Researcher: What surface does this 71-residue minibinder cover on its target, the UPF0102 protein CML18_06490 from Alcaligenaceae?

Modeller: It covers a helix bearing aromatic and positively charged side chains, along with a nearby strand and loop. All structures and binding outcomes here are computed predictions, not laboratory measurements.

Researcher: The target sequence is: MSYASLPKPLSPEQVIRSAQERAIRRRRRKNTTPKTAMPLPFTPVSASQQLGHAAESQACYYVTQHGLCVLARNLKCRAGEIDIVARDQNILVFIEVRCRRNANYGSAAETVGRHKQKRVIRAAQFWLPHLVRRHFKQTPPCRFDIITFNGSRLCWLQDAFRTV

The starting binder is: MSPPEKLKEAFEEFMKELKELGVSEEELEKQRKEYKKFKANIEDLKSESNRELFLEFSVDYFRDVLEKHRQ

Co-folded model of the target and the binder:
């Protein structure tokens, strides 16, 4: 008997990377291109709302109208945070919600964007085993989306960034 | 009772049930190591709602382990 035949568990980083790679391969087999920005007009919740929570609620409503099931909101851990976690059929979707009222500062804006992406990925790594256990039979394909609000316009960029 | 205290109680009940199923000492020690990770994680969470959710997920984990050993 060989004890070496027992599989070694994947690290949280490896699990997320593998799940995203499976979603990418599934998209390629269906010969579809990833969906880019989809600017759709909408009526925002009252102009008197200045809370990021209002934008998050609008994003939840919007993705629900497009067939996603919201599984959790505002998931945090020490290393990061996720605004919305949703299910698109068998795909687990992590969504970052942004308001463009933050002015673009060139390379500083790019650095903040990459830092926030890492924080979303880290939070996804932390919460993934728990989300999978409750909502799936095994680790599903996953993707990372960004929803941006710019005045009255919403832009939903699906598969917006990768773990590496 | 706080979510970390509820986690401890849930783990103690979980370990009692594992022992009644006759699992090896190696398996019991594995679960003690997992509990140490869960305890550290729930203590690091700042949001009470996230702590409650993590507790629910921890109970899901305990149930899944018990079901695995009951078949």
């Amino acid at each position: 008997m060989s004890y070496a035949s027992l599989p070694k568990p994947l690290s949280p980083e490896q699990v997320i990377r593998s799940a995203q790679e499976r979603a990418i391969r599934r998209r390629r087999r269906k010969n579809t291109t990833p969906k880019t920005a989809m600017p759709l007009p909408f009526t925002p919740v009252s102009a008197s709302q200045q809370l990021g929570h209002a934008a998050e609620s609008q994003a939840c409503y919007y993705v629900t109208q497009h067939g996603l099931c919201v599984l959790a909101r505002n998931l945090k851990c020490r290393a990061g945070e996720i605004d919305i976690v949703a299910r698109d059929q068998n795909i687990l979707v992590f969504i970052e919600v942004r308001c463009r009222r933050n002015a673009n500062y060139g390379s500083a804006a790019e650095t903040v964007g990459r830092h926030k992406q890492k924080r979303v990925i880290r939070a996804a790594q932390f919460w993934l085993p728990h989300l999978v256990r409750r909502h799936f039979k095994q680790t599903p394909p996953c993707r990372f989306d960004i929803i941006t609000f710019n005045g009255s316009r919403l832009c939903w960029l699906q598969d917006a960034f990768r773990t590496v | 009772m706080s979510p970390p205290e509820k986690l401890k109680e849930a783990f103690e009940e979980f370990m009692k049930e594992l022992k009644e199923l006759g699992v090896s000492e190696e398996e019991l020690e594995k679960q003690r190591k997992e509990y140490k990770k869960f305890k550290a994680n729930i203590e690091d969470l700042k949001s009470e709602s996230n702590r409650e959710l993590f507790l629910e997920f921890s109970v899901d984990y305990f149930r899944d382990v018990l079901e695995k050993h009951r078949q």

Take Tyr61→Glu. The tyrosine, in the binder's third helix, rests against the target's Arg133. Which way does affinity move?

Modeller: Sharply downward in the prediction, with no reliable placement on the target. Glutamate could pair with arginine, but that apparently cannot replace a broad ring lying against it.

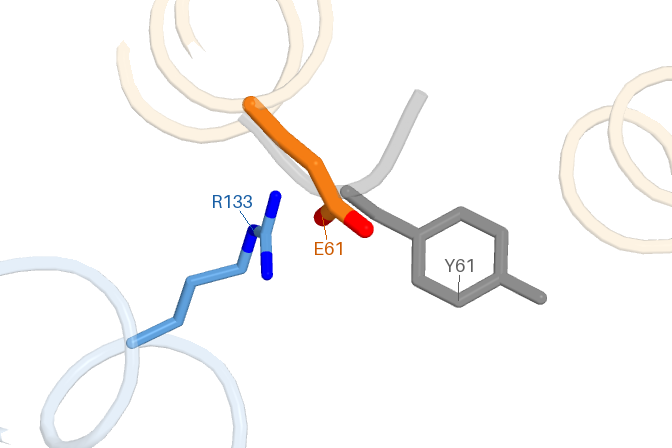
Tyr61→Glu beside the target's Arg133, with the old side chain gray, the new one orange and target residues blue. Here and below, any dashes link polar atoms that lie close in one sampled model; a bond that most other predictions lack is treated as absent in the text.

Researcher: Consider Phe38→Lys with Asn41→Asp, both in the binder's second helix. Phe38 has no steady target contact, and Asn41 lies against the target's Phe126. Is the pair likely to harm binding?

Modeller: No, it is predicted to help, and this mutant becomes the current lead. Lys38 grazes the target's His130, while Asp41 keeps the Phe126 contact. Such small contact changes don't explain the gain, and neither mutation can be credited alone.

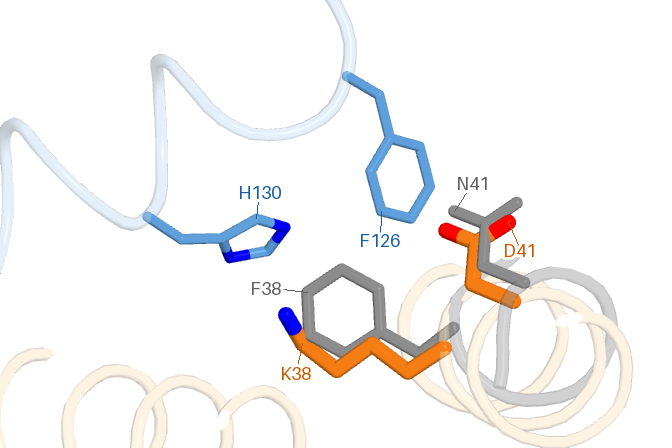
Asn41→Asp and Phe38→Lys with the target's Phe126 and His130.

Researcher: Asp44, in the second helix, just brushes the target's Arg78, and Glu56, in the third, forms a salt bridge with the target's Arg134. Which binds more tightly, the Asp44→Tyr, Glu56→Ile mutant or the current lead?

Modeller: The current lead, by a wide predicted margin. The mutant finds no convincing binding position. It loses two negative charges near arginines, but this pairing cannot tell us which mutation matters.

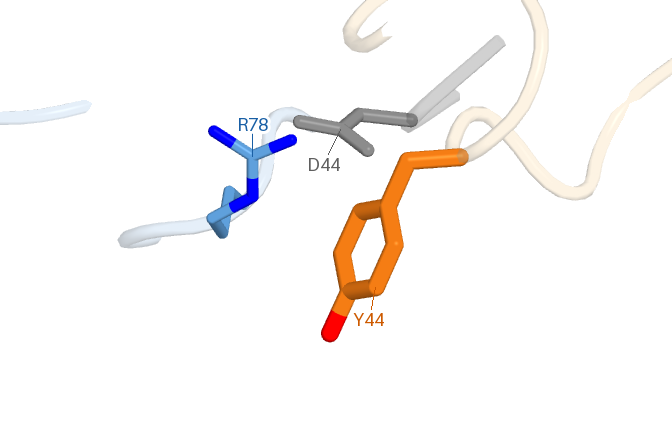
Asp44→Tyr near the target's Arg78.

Researcher: With Asp44→Tyr alone, replacing that light touch on Arg78, would the binder lose grip?

Modeller: Yes, its predicted grip loosens greatly, again without a dependable pose. Tyrosine is therefore enough to do the damage, perhaps because its ring is too bulky for this edge of the interface.

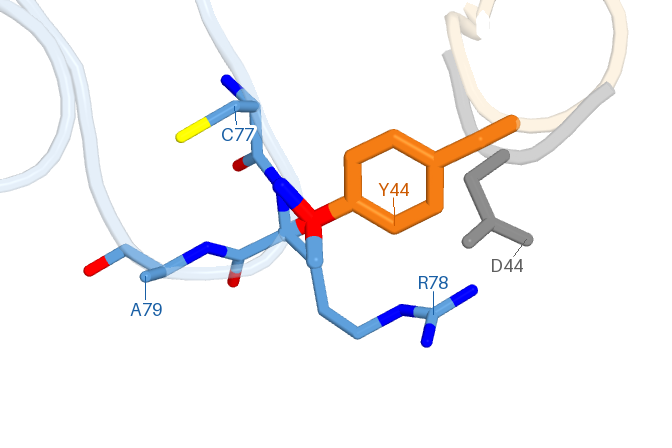
Asp44→Tyr with the target's Cys77, Arg78 and Ala79.

Researcher: Phe54, in the third helix, nestles against the target's Phe126, Trp127 and His130. Where does Phe54→Trp take affinity?

Modeller: Steeply downward, as modelled, and the placement becomes uncertain. The space among those target rings probably suits a single ring better than tryptophan's fused pair.

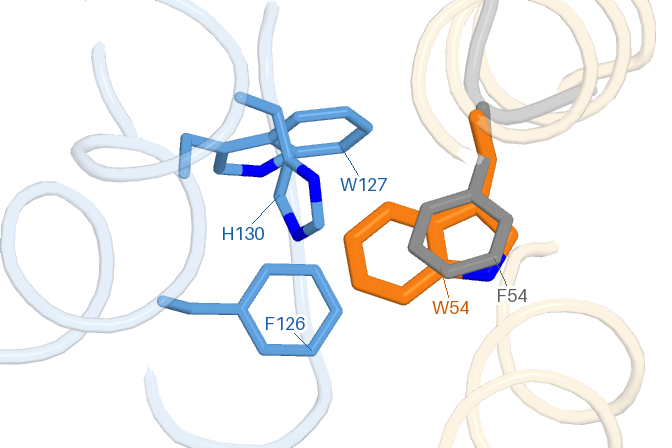
Phe54→Trp among the target's Phe126, Trp127 and His130.

Researcher: Asn50, also in the third helix, hydrogen-bonds to the target's backbone at Asn74 and Lys76 and touches Trp127. Is Asn50→Gln likely to be harmful?

Modeller: Yes, severely so in the prediction, which gives no trustworthy complex. Glutamine has the same amide, but its extra carbon plausibly pushes that group out of register with a backbone that can do little to adjust.

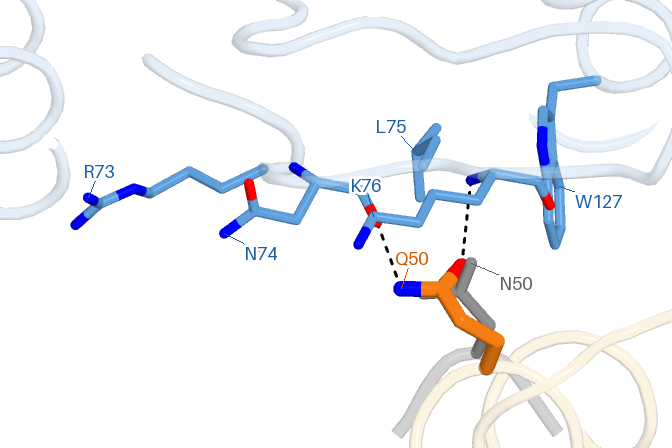
Asn50→Gln with the target's Arg73, Asn74, Leu75, Lys76 and Trp127.

Researcher: Asp60, further along that helix, forms a salt bridge with the target's Arg134. How does Asp60→Leu compare with the current lead?

Modeller: The current lead is predicted to bind far more tightly, and the mutant has no clear docking position. Leucine cannot pair with arginine, so the lost charge is the likely cause.

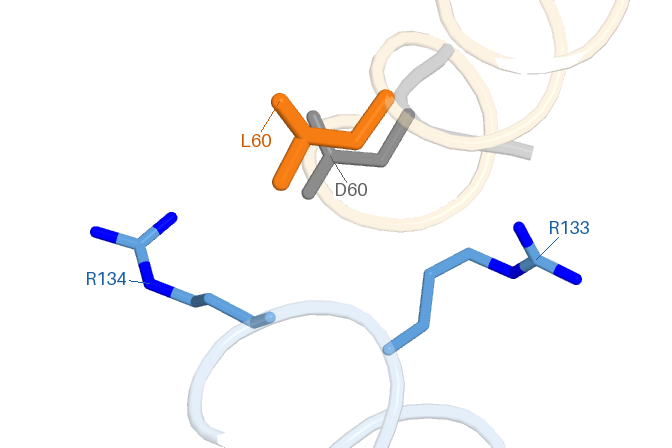
Asp60→Leu beside the target's Arg133 and Arg134.

Researcher: Phe57, in the third helix, presses against the target's Trp127, His130 and Arg134. Would Phe57→Met loosen the hold?

Modeller: Yes, greatly, according to the prediction, and no secure pose emerges. Methionine is hydrophobic but flexible, and it presumably lacks the flat face that these target side chains favor.

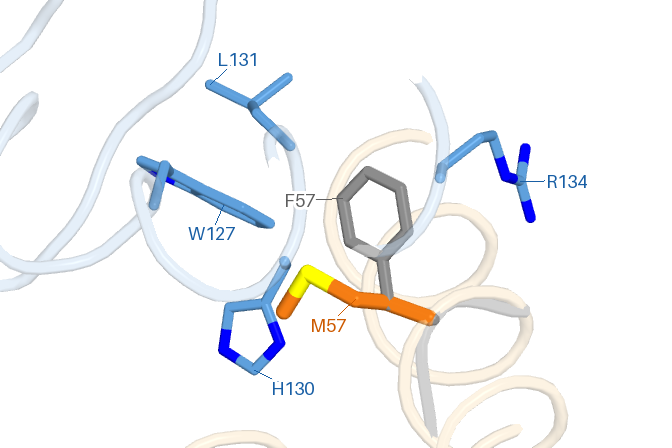
Phe57→Met, laid onto the earlier design's pose, with the target's Trp127, His130, Leu131 and Arg134.

Researcher: Back at Tyr61, which leans on Arg133, what does Tyr61→Gln do to affinity?

Modeller: Predicted affinity falls a long way, with the binder's position left in doubt. An acid and a neutral amide now fare alike here, which suggests that the missing ring is the problem.

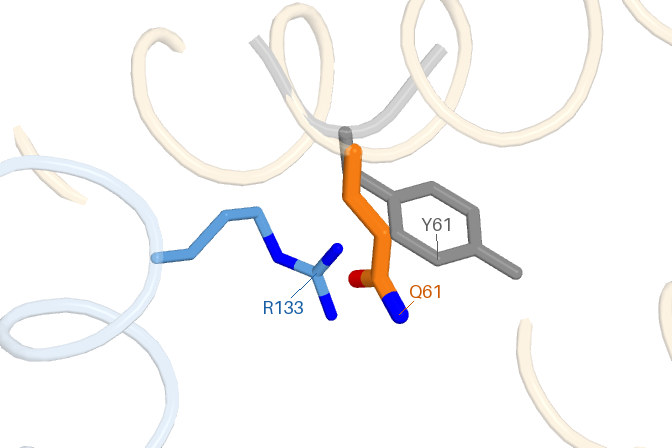
Tyr61→Gln beside the target's Arg133.

Researcher: Take Asp44→Ser with Phe54→Tyr. Asp44 skims Arg78, and Phe54 meets Phe126, Trp127 and His130. Should we expect harm?

Modeller: No, the prediction is a benefit, and this is now the current lead. Ser44 makes no steady target contact, while Tyr54 keeps the same aromatic neighbors. Tyrosine preserves the single ring, and serine adds no bulk, which may explain why both fit. The contacts don't reveal which brings the gain.

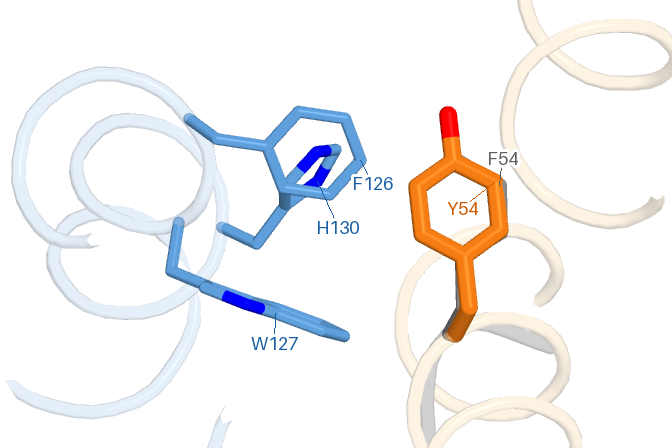
Phe54→Tyr among the target's Phe126, Trp127 and His130.

Researcher: Now Tyr54→Leu with Phe62→Tyr. Tyr54 sits against those target rings, and Phe62, in the same helix, has no steady target contact. Does this mutant or the current lead bind more tightly?

Modeller: The current lead, and the computed gap is large. Leu54 still reaches Trp127 and His130 but loses Phe126, while Tyr62 stays off the target. The lost ring contact is a plausible cause, though an effect of Tyr62 on the binder itself can't be excluded.

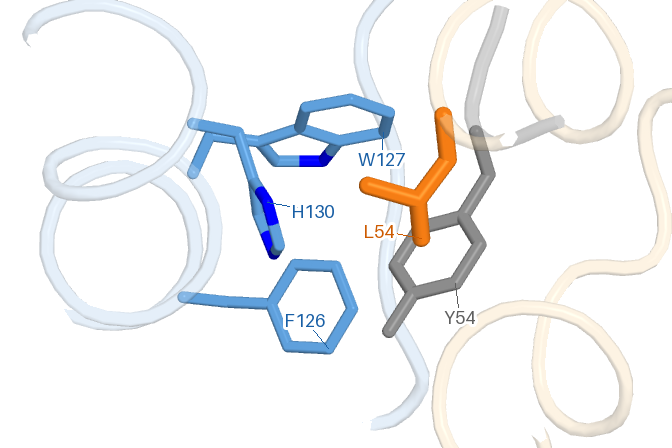
Tyr54→Leu with the target's Phe126, Trp127 and His130.

Researcher: Asp41 lies against the target's Phe126. Would Asp41→Ser cost any grip?

Modeller: Yes, a great deal of predicted grip. Ser41 still touches Phe126, so the contacts don't account for it. Aspartate's size or its charge near this basic surface might contribute.

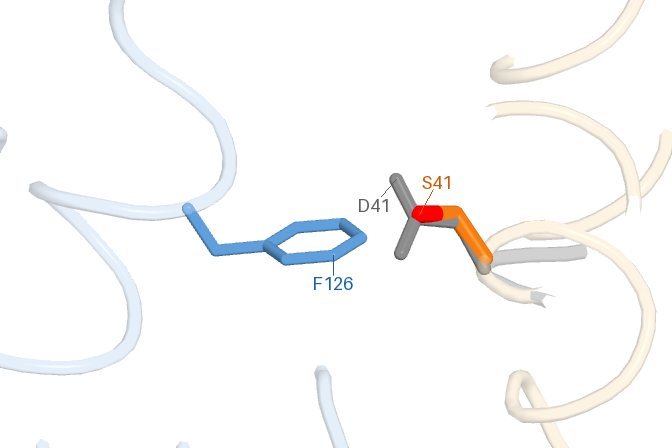
Asp41→Ser beside the target's Phe126.

Researcher: With Ser44 and Tyr54 in place, Phe57 still contacts Trp127, His130 and Arg134. Which way does Phe57→Met move affinity now?

Modeller: Far downward again in the prediction, with no settled pose. The same result in both backgrounds strengthens the case for a ring here.

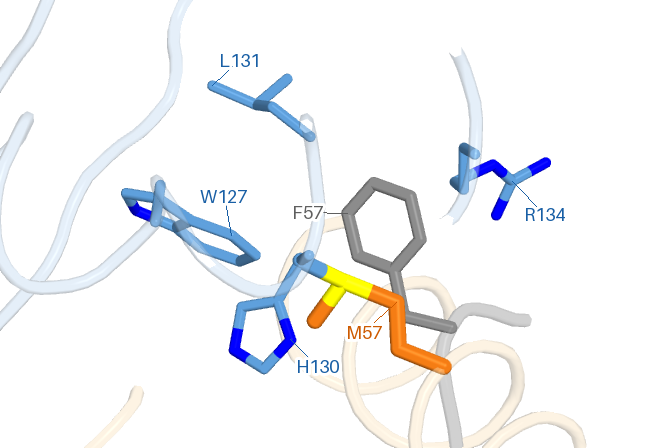
Phe57→Met with the target's Trp127, His130, Leu131 and Arg134.

Researcher: Consider Asn50→Ser with Glu56→Asp. Asn50 bonds to the backbone of Asn74 and Lys76 and touches Trp127, while Glu56 pairs with Arg134. Is that likely to hurt?

Modeller: Yes, binding is predicted to weaken. Ser50 keeps the Lys76 bond and the Trp127 contact but loses Asn74. Asp56 retains the salt bridge, and the binder's Leu53 gains contact with the target's Leu75 and Trp127. Serine may be unable to span both backbone sites, although Asp56 could share the blame.

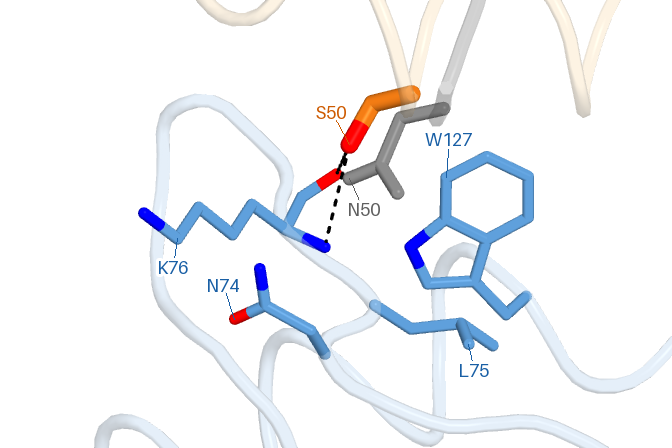
Asn50→Ser with the target's Asn74, Leu75, Lys76 and Trp127.

Researcher: Leu45, in the loop between the binder's second and third helices, tucks against Phe126 and Trp127. Which holds more tightly, Leu45→Ala or the current lead?

Modeller: The current lead is expected to, by far. The mutant cannot be placed reliably, probably because alanine is too short to cover those hydrophobic rings.

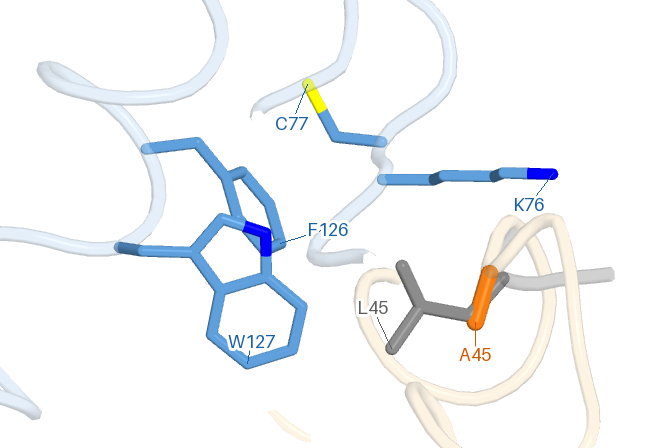
Leu45→Ala, laid onto the earlier design's pose, with the target's Lys76, Cys77, Phe126 and Trp127.

Researcher: Lys38 lightly touches His130, and Tyr54 contacts Phe126, Trp127 and His130. Would Lys38→Gly with Tyr54→Arg lose grip?

Modeller: Yes, the modelled grip is much looser and the pose uncertain. Arginine brings positive charge to an aromatic patch near the target's own arginines, and glycine can destabilize a helix. Either could be responsible.

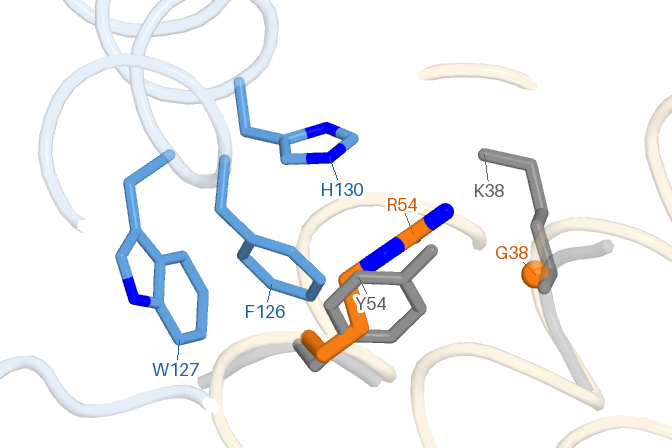
Tyr54→Arg and Lys38→Gly with the target's Phe126, Trp127 and His130.

Researcher: What about Phe57→Asp, replacing the ring that meets Trp127, His130 and Arg134? Does affinity rise or fall?

Modeller: It is predicted to fall steeply. Asp57 touches and hydrogen-bonds to His130 and forms a salt bridge with Arg133, while Leu53 picks up Trp127. But position 57 no longer contacts Trp127 or Arg134, and the new polar bonds apparently can't repay the loss of the ring.

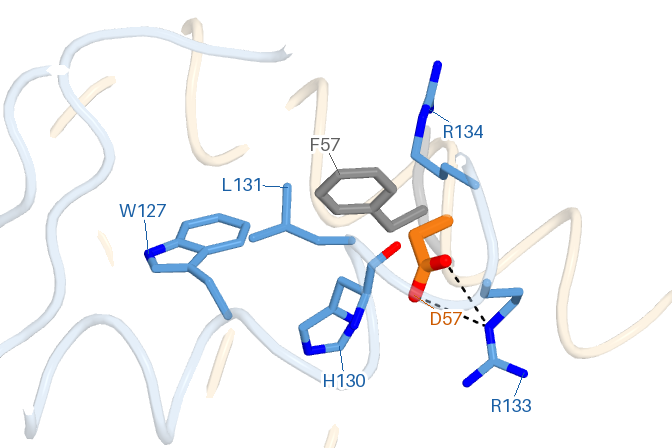
Phe57→Asp with the target's Trp127, His130, Leu131, Arg133 and Arg134.

Researcher: Glu56 forms its salt bridge with Arg134. Is Glu56→Ser likely to be harmful?

Modeller: No, it is predicted to be beneficial, and the mutant becomes the current lead. Ser56 hydrogen-bonds to Arg134, with both a side-chain bond and one involving backbone. A short polar residue may let the arginine settle closer, with less flexibility to give up than glutamate has.

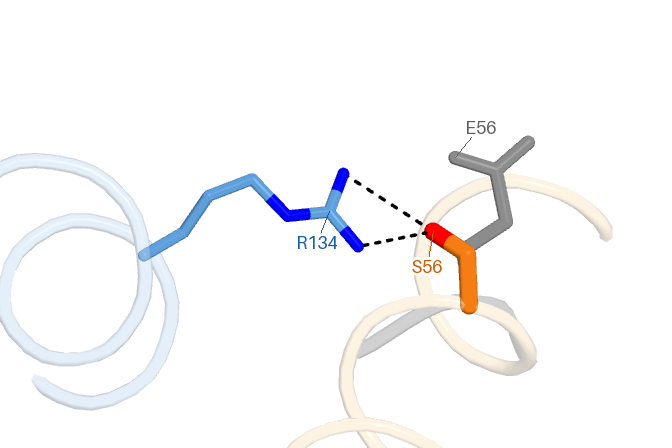
Glu56→Ser beside the target's Arg134.

Researcher: Take Lys38→Phe with Tyr54→Leu. Lys38 grazes His130, and Tyr54 meets Phe126, Trp127 and His130. Does the mutant or the current lead bind more tightly?

Modeller: The prediction favors the current lead. Phe38 now rests on His130 and Arg133. The binder also gains a salt bridge from Glu34 to Arg133, a hydrogen bond from Asp41 to His130, and contact between Asp60 and Arg134. However, Leu54 again misses Phe126, Ser56 loses its bonds to Arg134, and Phe57 leaves Trp127. The interface seems to shift at the expense of its central contacts, though the two mutations can't be separated.

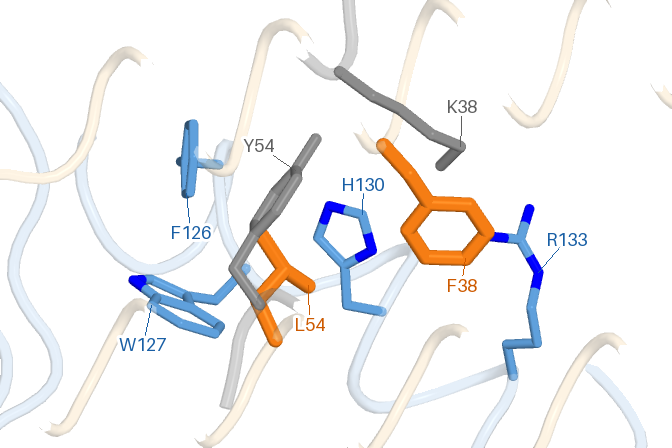
Tyr54→Leu and Lys38→Phe with the target's Phe126, Trp127, His130 and Arg133.

Researcher: Which design is best overall?

Modeller: The one carrying Phe38→Lys, Asn41→Asp, Asp44→Ser, Phe54→Tyr and Glu56→Ser. It is predicted to bind far better than the starting design, with a confidently modelled interface.

Its sequence is: MSPPEKLKEAFEEFMKELKELGVSEEELEKQRKEYKKKKADIESLKSESNRELYLSFSVDYFRDVLEKHRQ

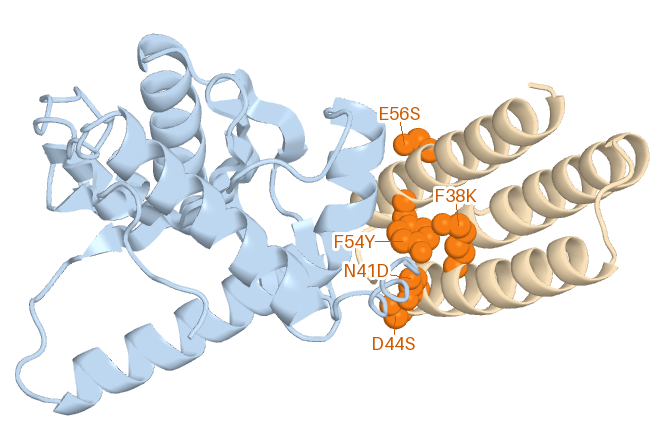
The whole final complex, with the target pale blue, the binder pale orange and side chains that differ from the start as orange spheres.

Researcher: So what does this target want from a binder?

Modeller: The predictions favor close hydrophobic cover of the target's Phe126, Trp127 and His130. On the binder, that means a single aromatic ring at 54, phenylalanine at 57 and leucine at 45, with Leu53 alongside. Aspartate does better than serine at 41, beside Phe126, and Asn50 appears to have just the reach for the target's backbone at Asn74 and Lys76.

The target's arginines call for different partners. Arg134 takes a salt bridge from Asp60 and hydrogen bonds from Ser56, while Arg133 has the ring of Tyr61 and, in the best design, a salt bridge from Asp64.

The predictions argue against tyrosine at 44, tryptophan at 54, a longer amide at 50, a shorter side chain at 45 and a hydrophobic replacement for Asp60. They also argue against trading the rings at 57 and 61 for acids, even on a surface this positively charged.